# A nanobody against a recombinase catalytic domain protein

The target is a resolvase/invertase-type recombinase catalytic domain-containing protein from Coriobacteriia.

Target sequence, possibly a single domain: MRAEGRALRAAIYASASNWAPLTRPDVPLAEQSRRCREAIDADPTLRRAATYRNRYANGEAGDYRRLVEDAVNRRFDCLVVCGGNRLGPSERAAFFLVGRFLAPAGFRVVDVAEGWDTEASGGRAYAFHLRGMSRTERRAERRSEDGAQEQED

Starting nanobody, numbered sequentially: EVQLQASGGGFVQPGGSLRLSCAASGYTGDIIAYGWFRQAPGKEREFVSAIGNLGFDLTYYADSVKGRFTISRDNSKNTVYLQMNSLRAEDTATYYCAPGYYFNPGSIFDSFDYWGQGTQVTVSS

In silico complex, binder last:
């Protein structure tokens, strides 16, 4: 039998939570999961291991707590999501999860909505992207409220 | 730089209760978790409890204190608490709190960089 590299155990997280603005159509849970499964199945370095879901947009975490606890116990190696805005209830939580936990601990993170893969980009770059998402949303929100007033600089 | 100050220790009879406080001063924005550790005379430091925040509070306990100790946080006071109930003689130790900036699931102790000044808990009949 030929020796091959082991496929990483990939976990899917699909969530109704969305800390980005409501100005774009939300992606249903089933579609999020489908896109993540397709990405895993197309990558010979990944194998499907677990699926975590949050059906609630009302601030409840759903499976998010279990996802984090399973990551602490190293029950998967790669997290696959359909958008970084699904990670936790806020930009701060997503930045900490990726930038202060998953990436430094050697996890791979794949975002199939925006085409990120921390194997290629590094965890720091993706974490900074997550922070930028919130800043972009706040700028758009402020323009709606103020009639698009810009800073002088 | 952050500085953590543990307080609230004292003398208590077995079965009694104490609440320890860990007040943080300085920059705390990069702290992902706070941990409680203890060291009895002649023993190595051991993990007691930790509280992390990744969008909700995540709490962890050593097996020896589960069900008796409760860790909590008050963000408005920048303070972490350890409620210790049903105290036993083996809980006698100096208790320390520490900040965590990264979380390594392979070694919880490596996630916490340094220890503030401790507070003495003595459980004696």
């Amino acid at each position: 039998m030929r020796a091959e590299g082991r496929a990483l155990r990939a976990a899917i997280y699909a969530s109704a939570s969305n800390w980005a603005p409501l100005t774009r159509p939300d992606v249903p849970l089933a579609e999020q999961s489908r896109r993540c499964r397709e990405a895993i199945d197309a990558d010979p370095t990944l194998r499907r291991a677990a699926t975590y879901r949050n059906r609630y947009a009302n601030g409840e975490a759903g499976d998010y707590r279990r996802l984090v606890e399973d990551a602490v116990n190293r029950r998967f190696d790669c997290l696959v999501v359909c958008g970084g805005n699904r990670l936790g209830p806020s930009e701060r939580a997503a930045f900490f999860l990726v930038g202060r936990f998953l990436a430094p601990a050697g996890f791979r993170v794949v975002d199939v909505a925006e085409g990120w893969d921390t194997e290629a980009s590094g965890g720091r770059a993706y974490a900074f992207h997550l922070r930028g998402m919130s800043r972009t949303e706040r700028r758009a929100e402020r323009r709606s409220e103020d009639g698009a007033q810009e800073q002088e600089d | 730089e952050v500085q953590l100050q543990a307080s609230g220790g004292g003398f208590v009879q077995p079965g009694g209760s104490l609440r320890l406080s860990c007040a943080a001063s300085g920059y705390t924005g990069d702290i992902i978790a706070y941990g409680w550790f203890r060291q009895a005379p002649g023993k190595e430091r051991e993990f007691v409890s930790a509280i992390g925040n990744l969008g909700f509070d995540l709490t962890y306990y050593a097996d020896s204190v589960k069900g008796r100790f409760t860790i909590s946080r008050d963000n408005s006071k920048n303070t972490v608490y350890l409620q210790m109930n049903s105290l036993r003689a083996e809980d006698t130790a100096t208790y320390y709190c520490a900040p965590g900036y990264y979380f390594n699931p392979g070694s919880i102790f490596d996630s916490f960089d340094y220890w503030g000044q401790g507070t003495q808990v003595t459980v004696s009949s």

All structures and binding effects described here were computed, not measured in a laboratory.

## CDR2 and CDR1 against the target helices

The first trial, F56P, replaced the binder's Phe56, which lay against target Tyr64 and Arg65 in CDR2. Predicted affinity was lower, and the variant could not be placed reliably. Proline removes the aromatic surface and constrains the backbone, and either change might have unsettled the loop.

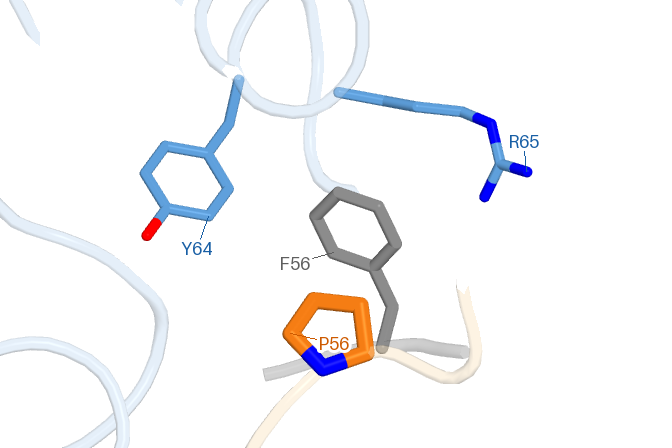
F56P overlaid on the earlier pose, with the old side chain gray, the new one orange, and target Tyr64 and Arg65 blue. Dashes in these pictures mark polar contacts in a single prediction; the text goes by what most predictions agree on, which may be fewer bonds.

I32V shortened a CDR1 side chain that rested on target Phe96 and Arg100. The modelled interaction got stronger, and this variant became the incumbent, the design to beat. Valine kept both partners, while binder Tyr60 gained contact with target Val72, perhaps through a small shift in how the nanobody sat.

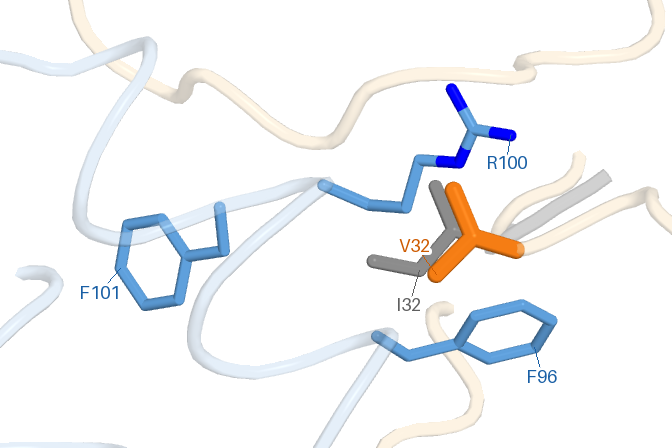
I32V near target Phe96, Arg100 and Phe101.

## CDR3 beside target Arg100

The binder's Tyr102 hydrogen-bonded to target Arg100 and packed against both that residue and Pro104. With Y102V, the prediction was about level, so the incumbent stayed. Valine held only Pro104, but binder Tyr101 gained a backbone hydrogen bond to Arg100, which may have offset the loss.

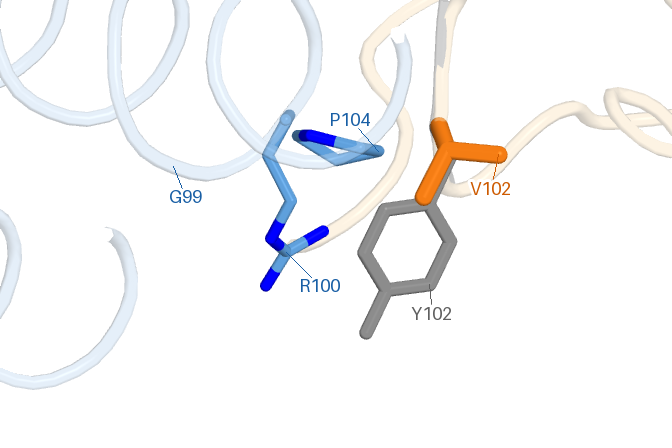
Y102V with target Gly99, Arg100 and Pro104.

Y102G removed the same side chain altogether. It scored far below the incumbent and yielded no trustworthy pose. Since valine had been tolerated, the likely problem was the loss of all nonpolar bulk over target Pro104, or the added flexibility of glycine.

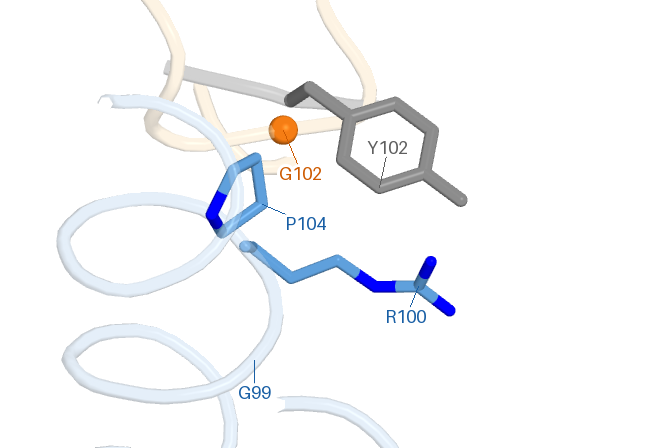
Y102G laid onto the earlier pose beside target Gly99, Arg100 and Pro104.

## CDR2 and its neighbours

L54E put a carboxylate in place of the binder's Leu54, which nestled against target Phe96 and Leu97. Predicted affinity was much lower, with no dependable binding geometry. Burying a charge among hydrophobic side chains costs it its water, a plausible reason for the drop.

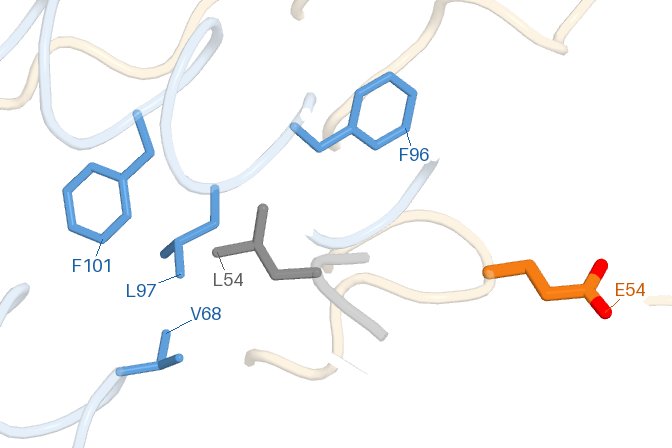
L54E superimposed on the earlier pose among target Val68, Phe96, Leu97 and Phe101.

V32I+L58R altered binder Val32, then touching target Phe96 and Arg100, and binder Leu58, which leaned on target Val68 and Glu69. The pair came out behind in the prediction, and its placement was uncertain. Arginine might suit Val68 poorly, but the effects of the two substitutions could not be separated.

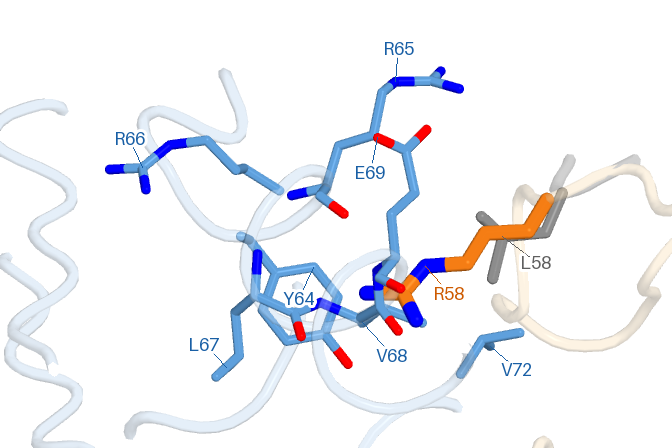
L58R from this pair, overlaid on the earlier pose near target Arg65, Val68, Glu69 and Val72.

G52F added an aromatic ring at a CDR2 position that had no consistent contact with the target. The variant scored above the incumbent and replaced it. Phe52 made no lasting contact either, and the binder lost the packing of Val32 on target Arg100 and of Leu58 on target Glu69, along with Asp57's backbone hydrogen bond to target Arg65. The contacts do not explain the gain, though the ring may have steadied the nanobody's own loops.

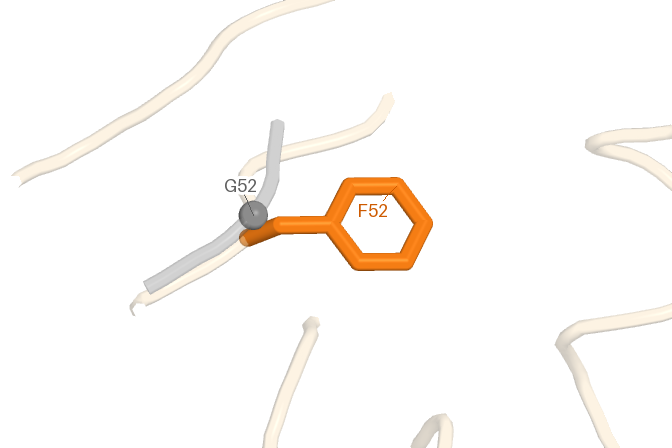
G52F, with no target residue close enough to be drawn.

## The rim of the interface and CDR3

L58H+Y101W changed two peripheral binder residues: Leu58 now only grazed target Val72, and Tyr101 brushed target Arg100. The modelled interaction got far weaker. His58 lightly touched target Glu69 and Val72, Trp101 stayed marginal, and binder Val32 regained its packing on Arg100. Such modest differences account for neither the size of the drop nor which substitution caused it.

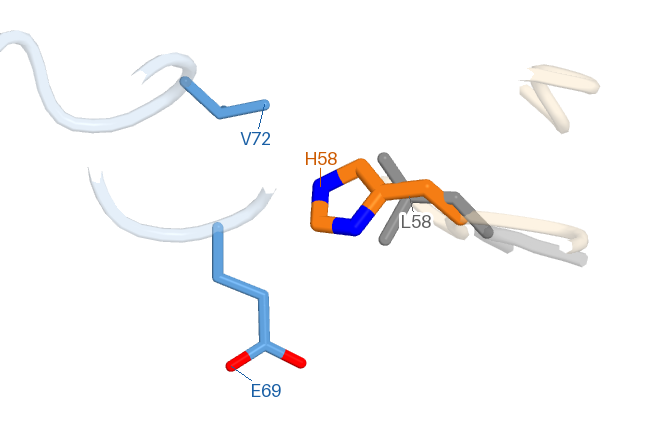
L58H from this pair, beside target Glu69 and Val72.

T28D+Y102D introduced acids at binder Thr28, which skimmed target Arg92, and at Tyr102, still engaged with target Arg100 and Pro104. This variant fell far behind in the prediction. Asp28 remained at the fringe, while Asp102 formed a salt bridge with Arg100 but gave up tyrosine's packing. An exposed ion pair may be a poor trade for nonpolar contact, although Asp28 could also have contributed.

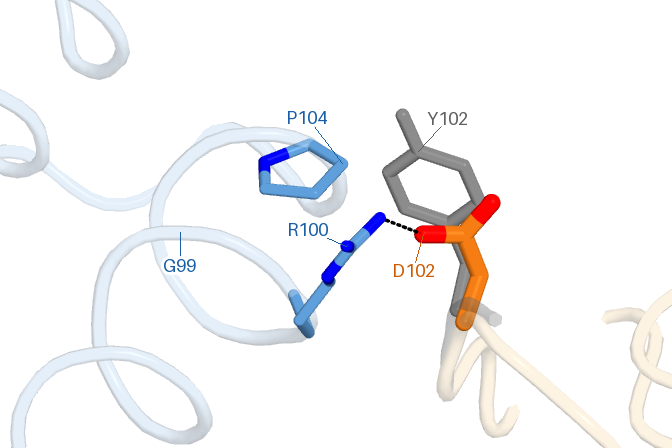
Y102D from this pair, with target Gly99, Arg100 and Pro104.

Y101R placed a positive charge where binder Tyr101 made only glancing contact with target Arg100. Predicted affinity was essentially unchanged, and the incumbent was kept. The arginine was just as loosely engaged, probably leaving it room to avoid the like charge.

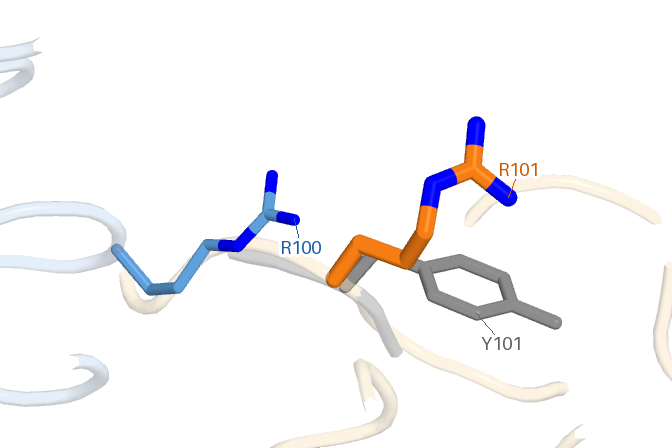
Y101R near target Arg100.

Y101E+Y102M replaced both binder tyrosines, the first at the edge of target Arg100 and the second bonded to it and covering Pro104. The pair scored below the incumbent. Glu101 gained a salt bridge and a backbone hydrogen bond to Arg100, while Met102 preserved the packing but lost the hydrogen bond. Flexible methionine may have fitted less well than a ring, but neither substitution was tried alone.

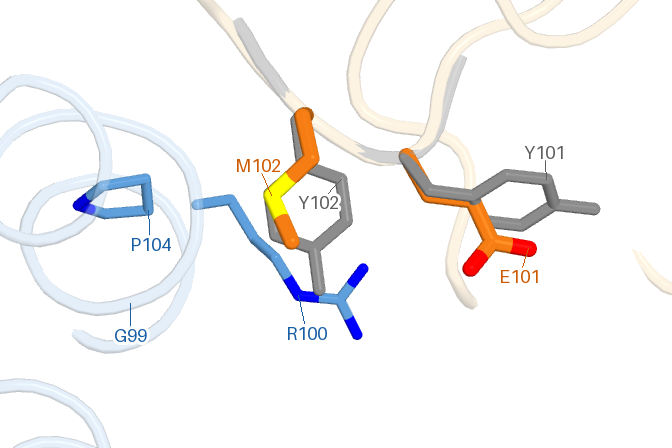
Y101E+Y102M with target Gly99, Arg100 and Pro104.

## Around target Phe96 and the nearby arginines

N53R+P105G changed binder Asn53, which just reached target Phe96, and binder Pro105, which sat on target Val72 and Phe101. Predicted affinity was far lower, and no convincing pose emerged. Glycine would remove both the packing and the rigidity of proline, and arginine would add positive charge near target Arg92. Either could have been responsible.

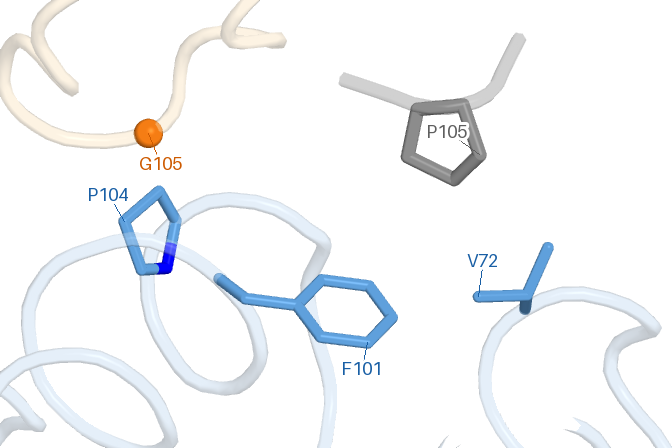
P105G from this pair, laid onto the earlier pose by target Val72, Phe101 and Pro104.

N53D+Y101E made acids of binder Asn53 and Tyr101, which had only light contact with target Phe96 and Arg100, respectively. The modelled interaction got stronger, and the pair was carried forward. Asp53 formed a salt bridge with target Arg92, and Glu101 formed one with Arg100. Together they apparently complemented the target's positive charges without sacrificing an important packing residue.

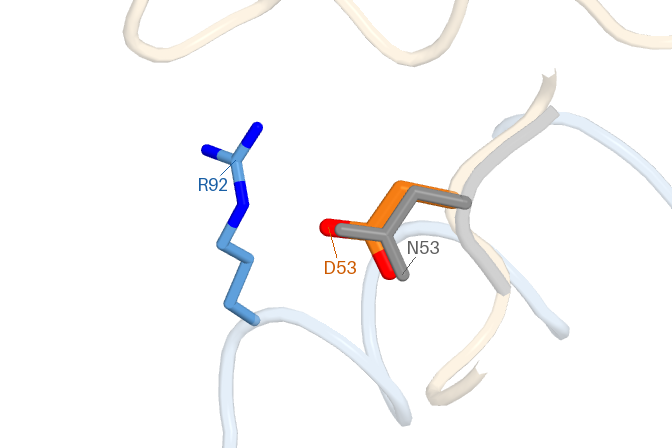
N53D from this pair, beside target Arg92.

E101R reversed the charge of the binder residue now paired with target Arg100. It scored about level with the incumbent, which was retained. Arg101 made a backbone hydrogen bond to Arg100 in place of the ion pair, and binder Asp30 lost a salt bridge to target Arg131. The charge at 101 thus seemed dispensable, suggesting that Asp53 had mattered more in the previous trial, although N53D was never tried alone.

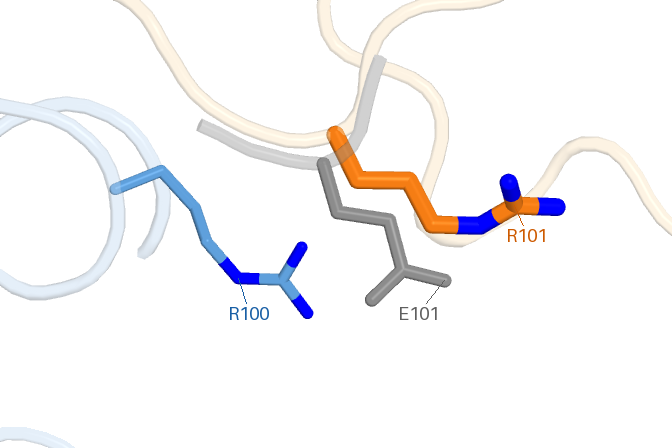
E101R next to target Arg100.

V32I restored the original isoleucine where binder Val32 rested on target Phe96. It came out ahead in the prediction and became the incumbent. Ile32 kept that contact, and binder Gly29 gained a backbone hydrogen bond to target Arg131. Because valine had been favored earlier, the preference probably depended on the surrounding loops, which now carried Phe52, Asp53 and Glu101.

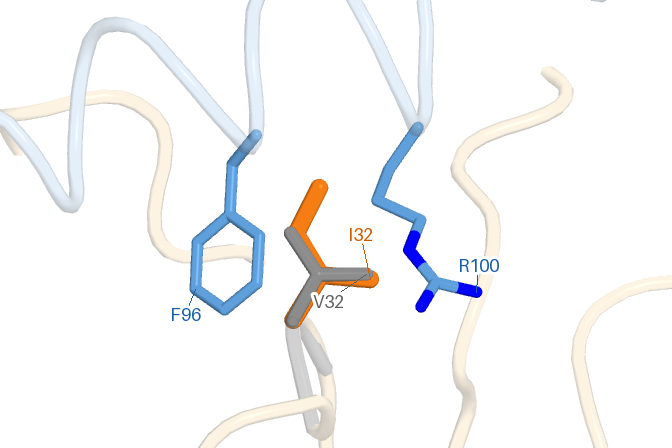
V32I near target Phe96 and Arg100.

## The whole interface

That last variant was the best overall. With G52F+N53D+Y101E as its net change, it scored far above the starting nanobody and had a confidently predicted interface.

Final nanobody: EVQLQASGGGFVQPGGSLRLSCAASGYTGDIIAYGWFRQAPGKEREFVSAIFDLGFDLTYYADSVKGRFTISRDNSKNTVYLQMNSLRAEDTATYYCAPGEYFNPGSIFDSFDYWGQGTQVTVSS

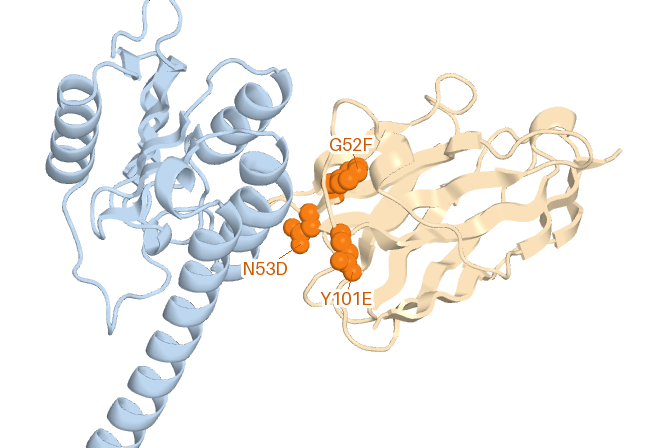
The final complex, with the target pale blue, the binder pale orange and side chains that differ from the start shown as orange spheres.

The predictions favor hydrophobic side chains over the target's helical surface. Binder Leu54 covered target Val68 and Phe101, and its backbone hydrogen-bonded to target Tyr64. Binder Phe56 lay on target Tyr64, Arg65 and Val68, while binder Ile32 met target Phe96. In CDR3, Phe103 and Pro105 shared target Val72 and Phe101, and Phe103, never varied, also bonded backbone to backbone with target Arg100. Binder position 102 appeared to need nonpolar bulk over target Pro104, supplied about equally well by tyrosine or valine.

Around this patch, the models favor acids and backbone hydrogen bonds facing the target's arginines. Binder Asp53 and the Ile31 backbone engaged Arg92, binder Asp30 paired with Arg100 and Arg131, and the binder's Gly29 backbone also reached Arg131. Binder position 101 accepted several side chains, and phenylalanine was favored over glycine at 52 despite making no steady target contact.

The predictions argue against a charge at binder position 54, proline at 56 and glycine at 102. Less certainly, because the evidence came from paired substitutions, they also discourage replacing binder Leu58 or Pro105, or trading the packing at 102 for a salt bridge.